Mutating a nanobody against a Granulicella winged helix-turn-helix regulator

The site on this target, a winged helix-turn-helix transcriptional regulator from Granulicella, poses a problem of mixed chemistry. Its largely helical surface sets leucine, valine and tryptophan among several glutamates. Covering nonpolar side chains is generally favorable, but taking water away from a carboxylate is costly unless another partner replaces it, and a binder here has to manage both. All structures and binding effects described here come from computation, not measurement.

Target sequence: MAKSKKNRIDWAEANAACEALTEQQDSLTRDIVTRLAEKWTLWALAELAEAEGPLRFSRLMERVEGVSQKSLTKVLRQLERDGLVTRTVFAEVPPRVEYAITDLALEMLELVHPLWRWTTINIAKFEAAHAGYDRGHGR

Starting nanobody sequence: QVQLVESGGGLVQAGDSLRLSCAASGRTFGILIMGWFRQAPGKERERVASITSSGGSTDYADSVKGRFTISRDNAKRTLYLQMNTLKPEDTAVYYCAAAKLFSPDYWGQGTQVTVSS

In silico complex, binder last:
Amino acid sequence: MAKSKKNRIDWAEANAACEALTEQQDSLTRDIVTRLAEKWTLWALAELAEAEGPLRFSRLMERVEGVSQKSLTKVLRQLERDGLVTRTVFAEVPPRVEYAITDLALEMLELVHPLWRWTTINIAKFEAAHAGYDRGHGR
Amino acid sequence: QVQLVESGGGLVQAGDSLRLSCAASGRTFGILIMGWFRQAPGKERERVASITSSGGSTDYADSVKGRFTISRDNAKRTLYLQMNTLKPEDTAVYYCAAAKLFSPDYWGQGTQVTVSS
Repeated sequence: MAKSKKNRIDWAEANAACEALTEQQDSLTRDIVTRLAEKWTLWALAELAEAEGPLRFSRLMERVEGVSQKSLTKVLRQLERDGLVTRTVFAEVPPRVEYAITDLALEMLELVHPLWRWTTINIAKFEAAHAGYDRGHGR
Repeated sequence: QVQLVESGGGLVQAGDSLRLSCAASGRTFGILIMGWFRQAPGKERERVASITSSGGSTDYADSVKGRFTISRDNAKRTLYLQMNTLKPEDTAVYYCAAAKLFSPDYWGQGTQVTVSS
């Protein structure tokens, strides 16, 4: 393992994957990755992943502390459109609506976890950078 | 909160096989990765093998490739490590671990594996 490229991006493989995309596919890829980084998206996905089953909107909103109804509605609509969440309407009076994470979304979360772990391991470096910046920029 | 309990350790001869089990209980939904680690006396804990929740990716330490196989049974919430062709160098306490997003890792109490020559 001493000369492994394990900690580096395989530039040839990464470039080949990108070059195979149409312009529309490339745009969608960027959009999906960008949406995943938005303020509430990962938290909503993580809460749906941790739930024992589907959640109603109000239960999910309780778990994503501080999110507004408007923001969560937007997040869930986008996640449903991307195939990362399912929305199920049960024919009751009044109708019951539930949200559940998809297997595709679980795969994405598995890819995010190494980044989160790396960040936690390096947290002292980020704290030092903040302190250095704050001393230089007035507080 | 996740509880992990390992079993299946013991004393065996070099060349023997053992199968370790790790039973997961509690809030096990949302576990993304599970793995086996080991710690020999006087050494640092090292990763032996890991498997994603989707089952699509496994990874092994070089020292165990071809001899050990990690697998999981999601219905039983159980992680396995099949250890074949055991060597005295495999002697260690073996730990089960599980990872969730935005959470510290969960660890079992460990099970002793001793391989005599």

Residues are numbered sequentially along each chain, without an antibody numbering scheme. In the starting model, the binder's CDR1 lies against target Ala49 to Glu52 and reaches across to Leu109, Glu110 and His113. CDR2 hydrogen bonds to target Glu110. CDR3 packs against target Leu42, Ala46, His113 and Trp116, and forms salt bridges from its Lys100 to target Glu50 and from its Asp105 to target Arg117. Each variant is compared with the parent sequence, meaning the best design up to that point.

The call for S103R, in CDR3, is that predicted binding goes down. The binder's Ser103 only grazes target Trp116, so there is little contact to lose. The arginine variant has no reliable modelled pose, which leaves the drop unexplained. The starting design remains the parent sequence.

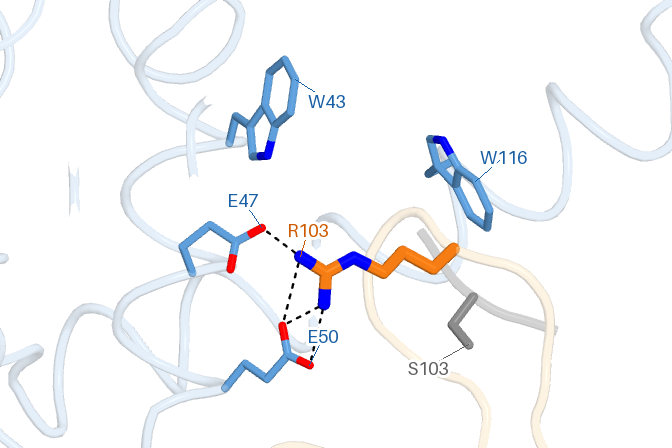
S103R near target Trp43, Glu47, Glu50 and Trp116, with the old side chain in gray, the new one in orange and target residues in blue. Throughout, dashed lines are the polar contacts of just the one model drawn; the text counts only contacts that most of the models share.

From what the model says, L101F likely diminishes binding. The binder's Leu101, in CDR3, packs against target His113 and Trp116. Phenylalanine is also hydrophobic, but its larger, rigid ring may fit this space less well. The model cannot place the variant with confidence, so that remains an inference. Leucine stays.

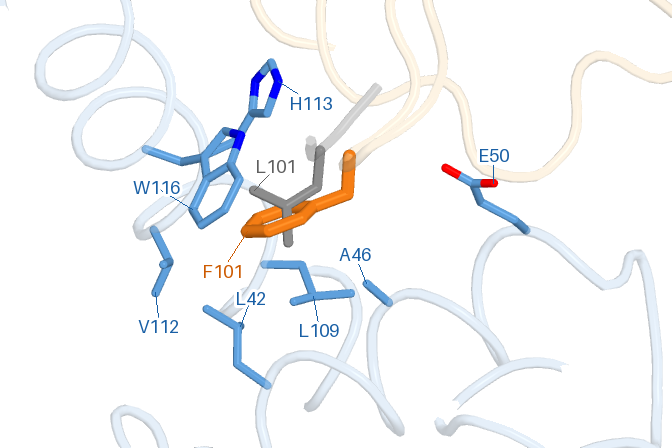
L101F among target residues including Leu109, Val112, His113 and Trp116.

With G30P and S103N together, the binder is expected to bind more weakly than the parent sequence. Its Gly30, in CDR1, makes a backbone-to-backbone hydrogen bond with target Ala49. Proline has no amide hydrogen and restricts the backbone, either of which could disturb that arrangement. Asparagine, meanwhile, replaces the serine beside target Trp116. With an uncertain pose and two mutations, the blame cannot be assigned, and neither is kept.

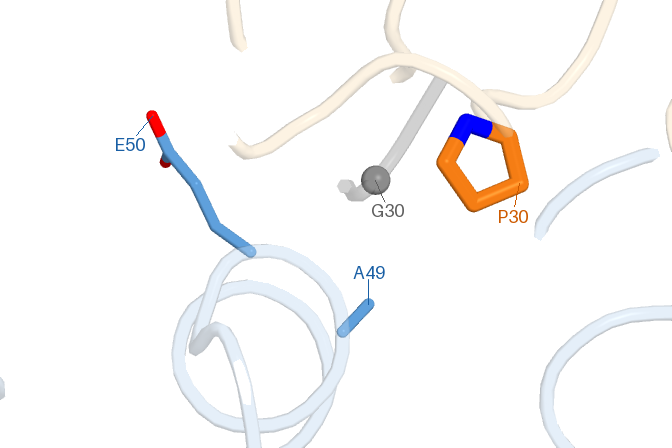
G30P beside target Ala49 and Glu50, with the variant laid onto the earlier design's pose.

Introducing L32R and P104Y decreases the predicted affinity. The binder's Leu32, in CDR1, rests on target Leu109, Glu110 and His113, while its Pro104, in CDR3, has no lasting contact. Arginine might seem a natural partner for that glutamate, but it puts a charge where leucine covers partly nonpolar surface. Losing the proline could also loosen CDR3. No dependable pose emerges to separate these possibilities, and the pair is dropped.

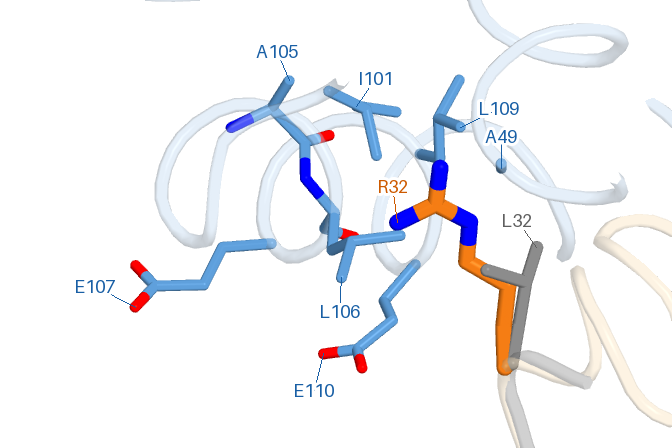
L32R near target Leu106, Leu109 and Glu110, with the variant laid onto the earlier design's pose.

Following D59Y and S103M, the complex shows impaired binding in the model. The binder's Asp59, in CDR2, forms a salt bridge with target Lys6, which neutral tyrosine cannot reproduce. Methionine offers a longer, nonpolar side chain near target Trp116. Giving up the charge pair is a plausible cost, though the variant's placement is uncertain and neither mutation is isolated. The parent sequence stands.

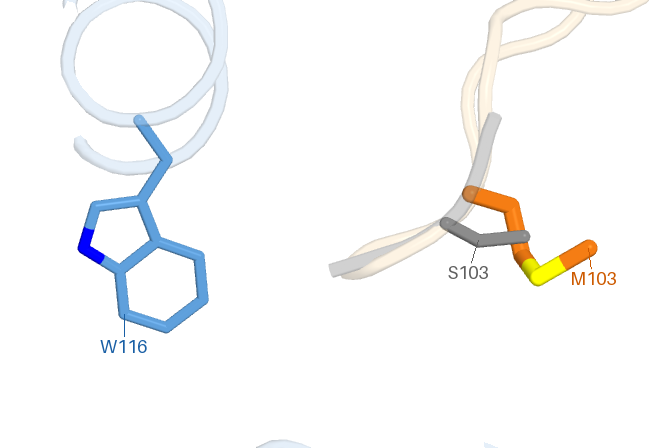
S103M beside target Trp116.

For S103L alone, the call is that computed binding goes down. Leucine could in principle build on the serine's faint contact with target Trp116, but the model settles on no clear pose. Taken with the methionine variant, this suggests that nonpolar bulk at binder position 103 is not enough to improve this parent sequence. Serine stays.

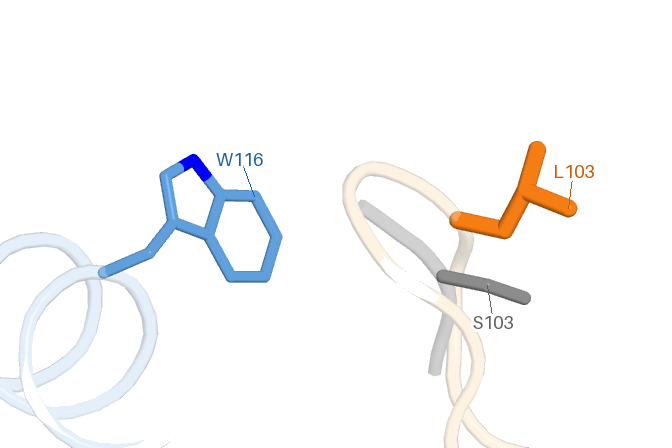
S103L beside target Trp116.

According to the model, F29A with S54T likely enhances binding. In CDR1, Phe29 lies across target Glu50, Ala51 and Glu52, whereas Ala29 touches only Glu50. In CDR2, Thr54 keeps the serine's backbone and side-chain hydrogen bonds to target Glu110 and adds packing against Glu107 and Glu110. The binder's Ser53 also gains a side-chain hydrogen bond to Glu110, while its Ile33 loses contact with target His113. Threonine retains the hydroxyl and adds a methyl group, so a snugger CDR2 is a reasonable explanation, although the two mutations share the credit. This variant becomes the parent sequence.

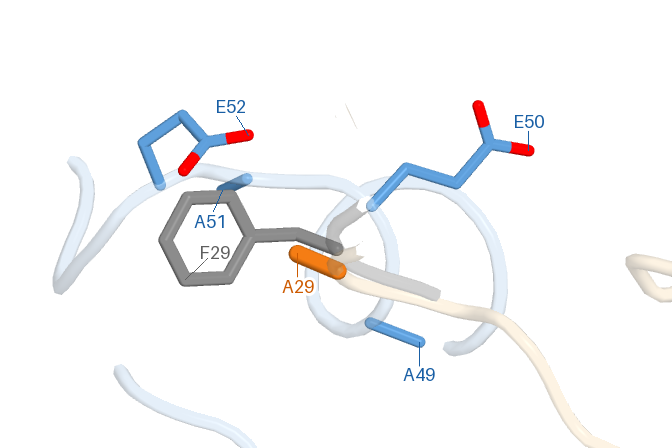
F29A beside target Ala49, Glu50, Ala51 and Glu52.

Evaluated together, R27Y and S53D give a binder predicted to bind far more weakly than the parent sequence. The binder's Arg27, in CDR1, sits close to target Arg63, so tyrosine would remove a pairing of like charges. Aspartate could create another, because it replaces a serine that hydrogen bonds to target Glu110. Repulsion between carboxylates is the likelier culprit, but there is no trustworthy pose or single mutation to confirm it. Both are discarded.

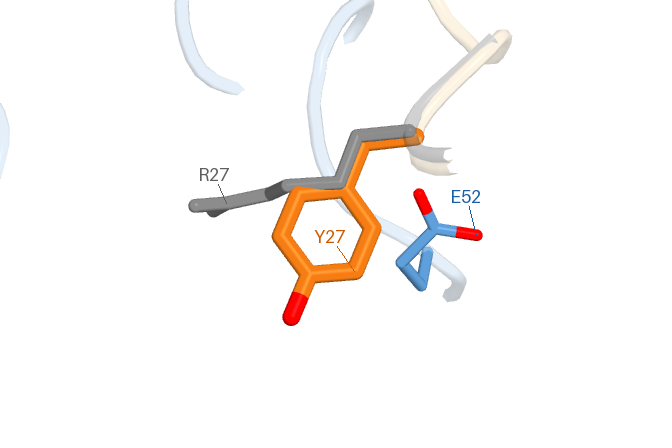
R27Y near target Glu52, with the variant laid onto the earlier design's pose.

Introducing G30T and L101I sharply decreases the modelled affinity. In the parent sequence, Gly30 holds its backbone hydrogen bond to target Ala49, and Leu101 now packs on target Val112 and His113. Both replacements branch at the beta carbon, adding bulk right beside the backbone. Either could crowd a close fit, though the variant's pose is too uncertain to show it. Neither is carried forward.

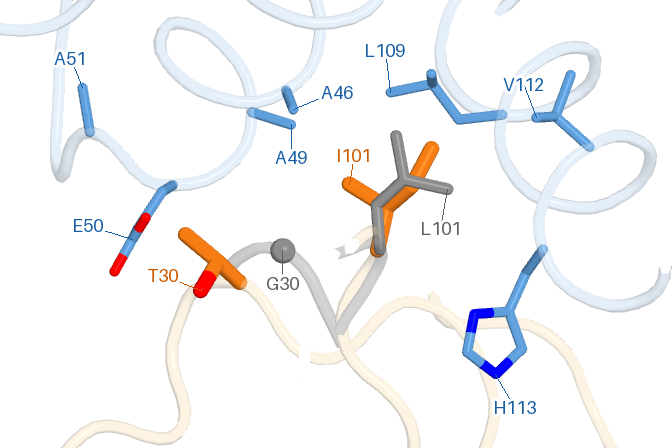
L101I and G30T near target Ala46, Ala49, Leu109, Val112 and His113.

Following G55D, the complex shows greatly impaired binding in the prediction. The binder's Gly55 makes no persistent contact, but it belongs to the CDR2 stretch gathered around target Glu110. Aspartate would bring a negative charge toward that carboxylate, as in the S53D variant. The pose is unresolved, so repulsion is an inference, but here the loss belongs to a single mutation. The parent sequence is unchanged.

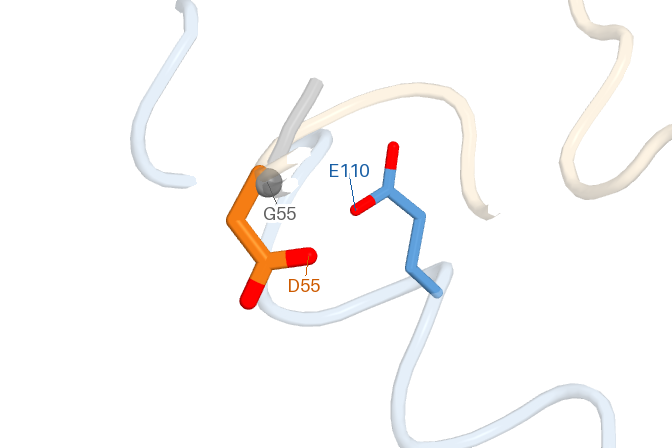
G55D near target Glu110, with the variant laid onto the earlier design's pose.

The call for A29F with S53T is that predicted binding is about flat. The restored Phe29 again spreads over target Glu50, Ala51 and Glu52, and the binder's Leu101 regains contact with target Trp116. Thr53 keeps the backbone hydrogen bond to target Glu110 but lacks the serine's side-chain bond. The effects may cancel, or each may be small, so the added contacts bring no clear net benefit. The parent sequence keeps Ala29 and Ser53.

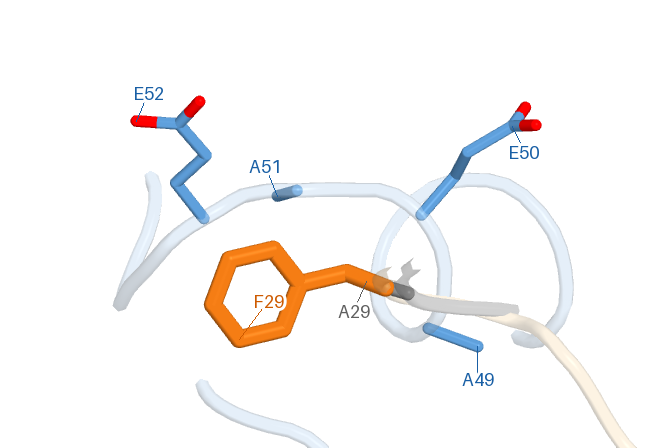
A29F beside target Ala49, Glu50, Ala51 and Glu52.

From what the model says, S103R on the current parent sequence likely enhances binding. Where serine just brushes target Trp116, Arg103 forms salt bridges with target Glu47 and Glu50 and packs against Glu50. The binder's Leu32 and Leu101 also pick up contacts with target His113 and Trp116, respectively. A long, positively charged side chain suits this pair of carboxylates. Yet the same mutation is unfavorable in the starting design, which differs only by F29A and S54T. Those mutations may settle the binder so that arginine can reach its partners, though the contacts do not show how. Arg103 joins the parent sequence.

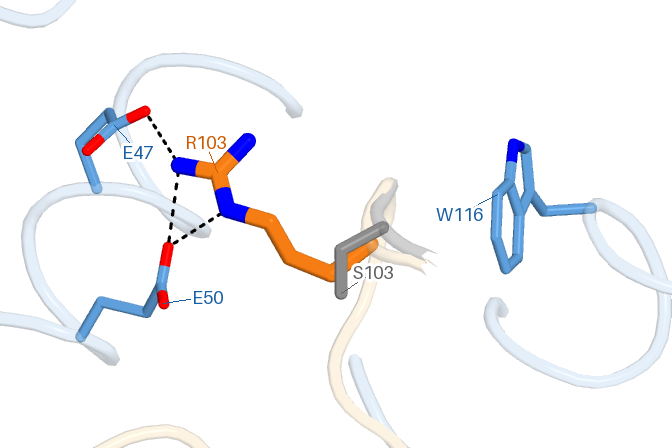
S103R with target Glu47, Glu50 and Trp116.

With S53W and G55S, the binder is expected to bind more strongly than the parent sequence. Trp53 preserves the backbone hydrogen bond to target Glu110, with no new contact evident for its ring. Ser55, unlike the glycine, packs on target Glu107 and hydrogen bonds to Glu110 through both backbone and side chain. Between them, Thr54 trades its packing on Glu110 for target Asp103 and Leu106. A neutral hydroxyl at binder position 55 can donate to the carboxylate that aspartate would repel, which may explain the gain, but tryptophan's share is not separable. Both mutations are carried forward.

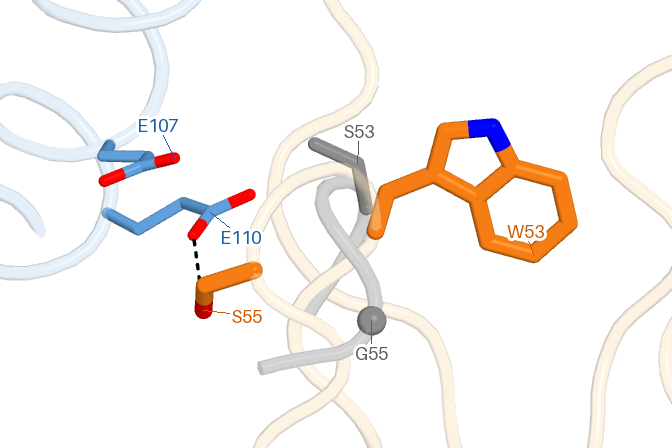
G55S and S53W near target Glu107 and Glu110, with the old binder laid onto the new pose.

Introducing G30Y greatly decreases the predicted affinity. Tyr30 packs against target Ala49, Ile101 and Leu106, but the glycine's backbone hydrogen bond to Ala49 is gone. The binder's Ala29 shifts from target Glu50 to Glu52, and its Leu101 loses target Val112 and Trp116. The ring appears to win local packing at the price of unseating both CDR1 and part of CDR3. Glycine stays.

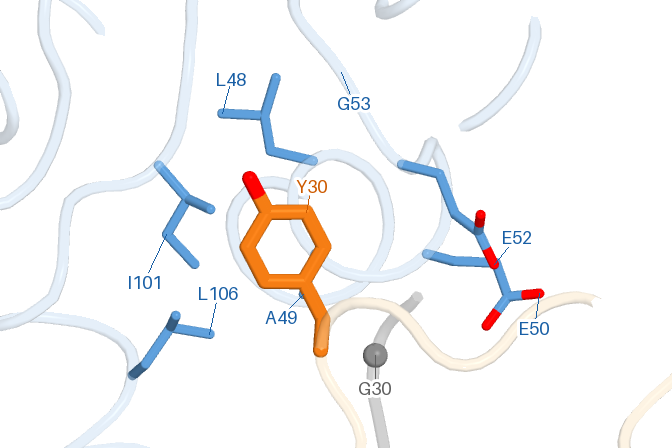
G30Y among target residues including Ala49, Glu50, Glu52, Ile101 and Leu106.

Following A29S and G30T, the modelled complex shows severely impaired binding. Ser29 hydrogen bonds to target Glu52 instead of packing on Glu50, and the binder's Arg27 also meets Glu52. Thr30 packs on target Ala49 and hydrogen bonds to its backbone, replacing the glycine's backbone-to-backbone bond. In CDR3, Leu101 loses target Val112 and Arg103 loses its packing on target Glu50. Serine's part is not isolated, but the pattern resembles G30Y and suggests that a side chain at binder position 30 displaces the loop. Neither mutation is kept.

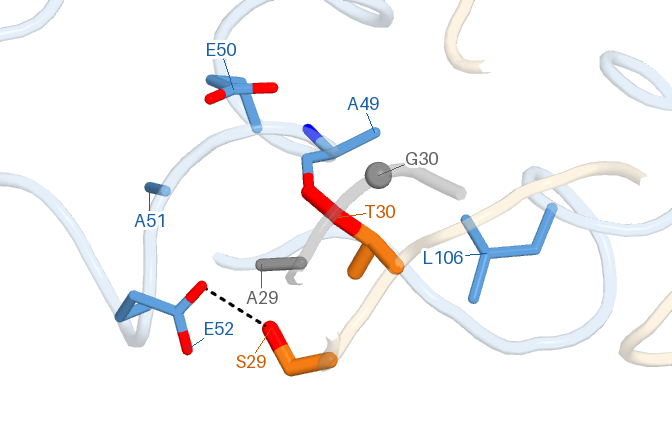
G30T and A29S near target Ala49, Glu50, Glu52 and Leu106.

The best design overall carries F29A, S53W, S54T, G55S and S103R. It has a confidently modelled interface and is predicted to bind far better than the starting nanobody.

Final sequence: QVQLVESGGGLVQAGDSLRLSCAASGRTAGILIMGWFRQAPGKERERVASITWTSGSTDYADSVKGRFTISRDNAKRTLYLQMNTLKPEDTAVYYCAAAKLFRPDYWGQGTQVTVSS

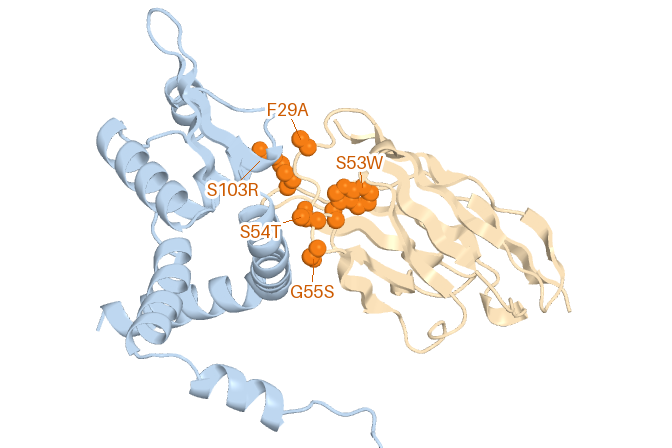
The whole final complex, with the target in pale blue, the binder in pale orange and the side chains that differ from the start as orange spheres.

The predictions favor a binder that gives this target's glutamates partners while fitting closely over the nonpolar surface between them. Around target Glu110, they favor backbone hydrogen bonds from binder positions 53 to 55 and small hydroxyl side chains at 54 and 55, with room for tryptophan at 53. At target Glu47 and Glu50, they favor positive charge, with Lys100 pairing with Glu50 and Arg103 with both, although the arginine helps only once F29A and S54T are present. The nonpolar contacts rest on the binder's Leu32, Leu101 and Phe102, which together cover target Leu42, Ala46, Leu109, Val112, His113 and Trp116. The binder's Asp105 keeps its salt bridge to target Arg117, though it is never varied. Position 30 is best left as glycine, with its backbone against target Ala49, while alanine suffices at 29.

The predictions disfavor acidic residues in the CDR2 stretch facing target Glu110, an aromatic ring in place of the binder's Leu101, and every replacement tried for its Gly30. New contacts at one position appear to be a poor trade when they pull the other loops out of place.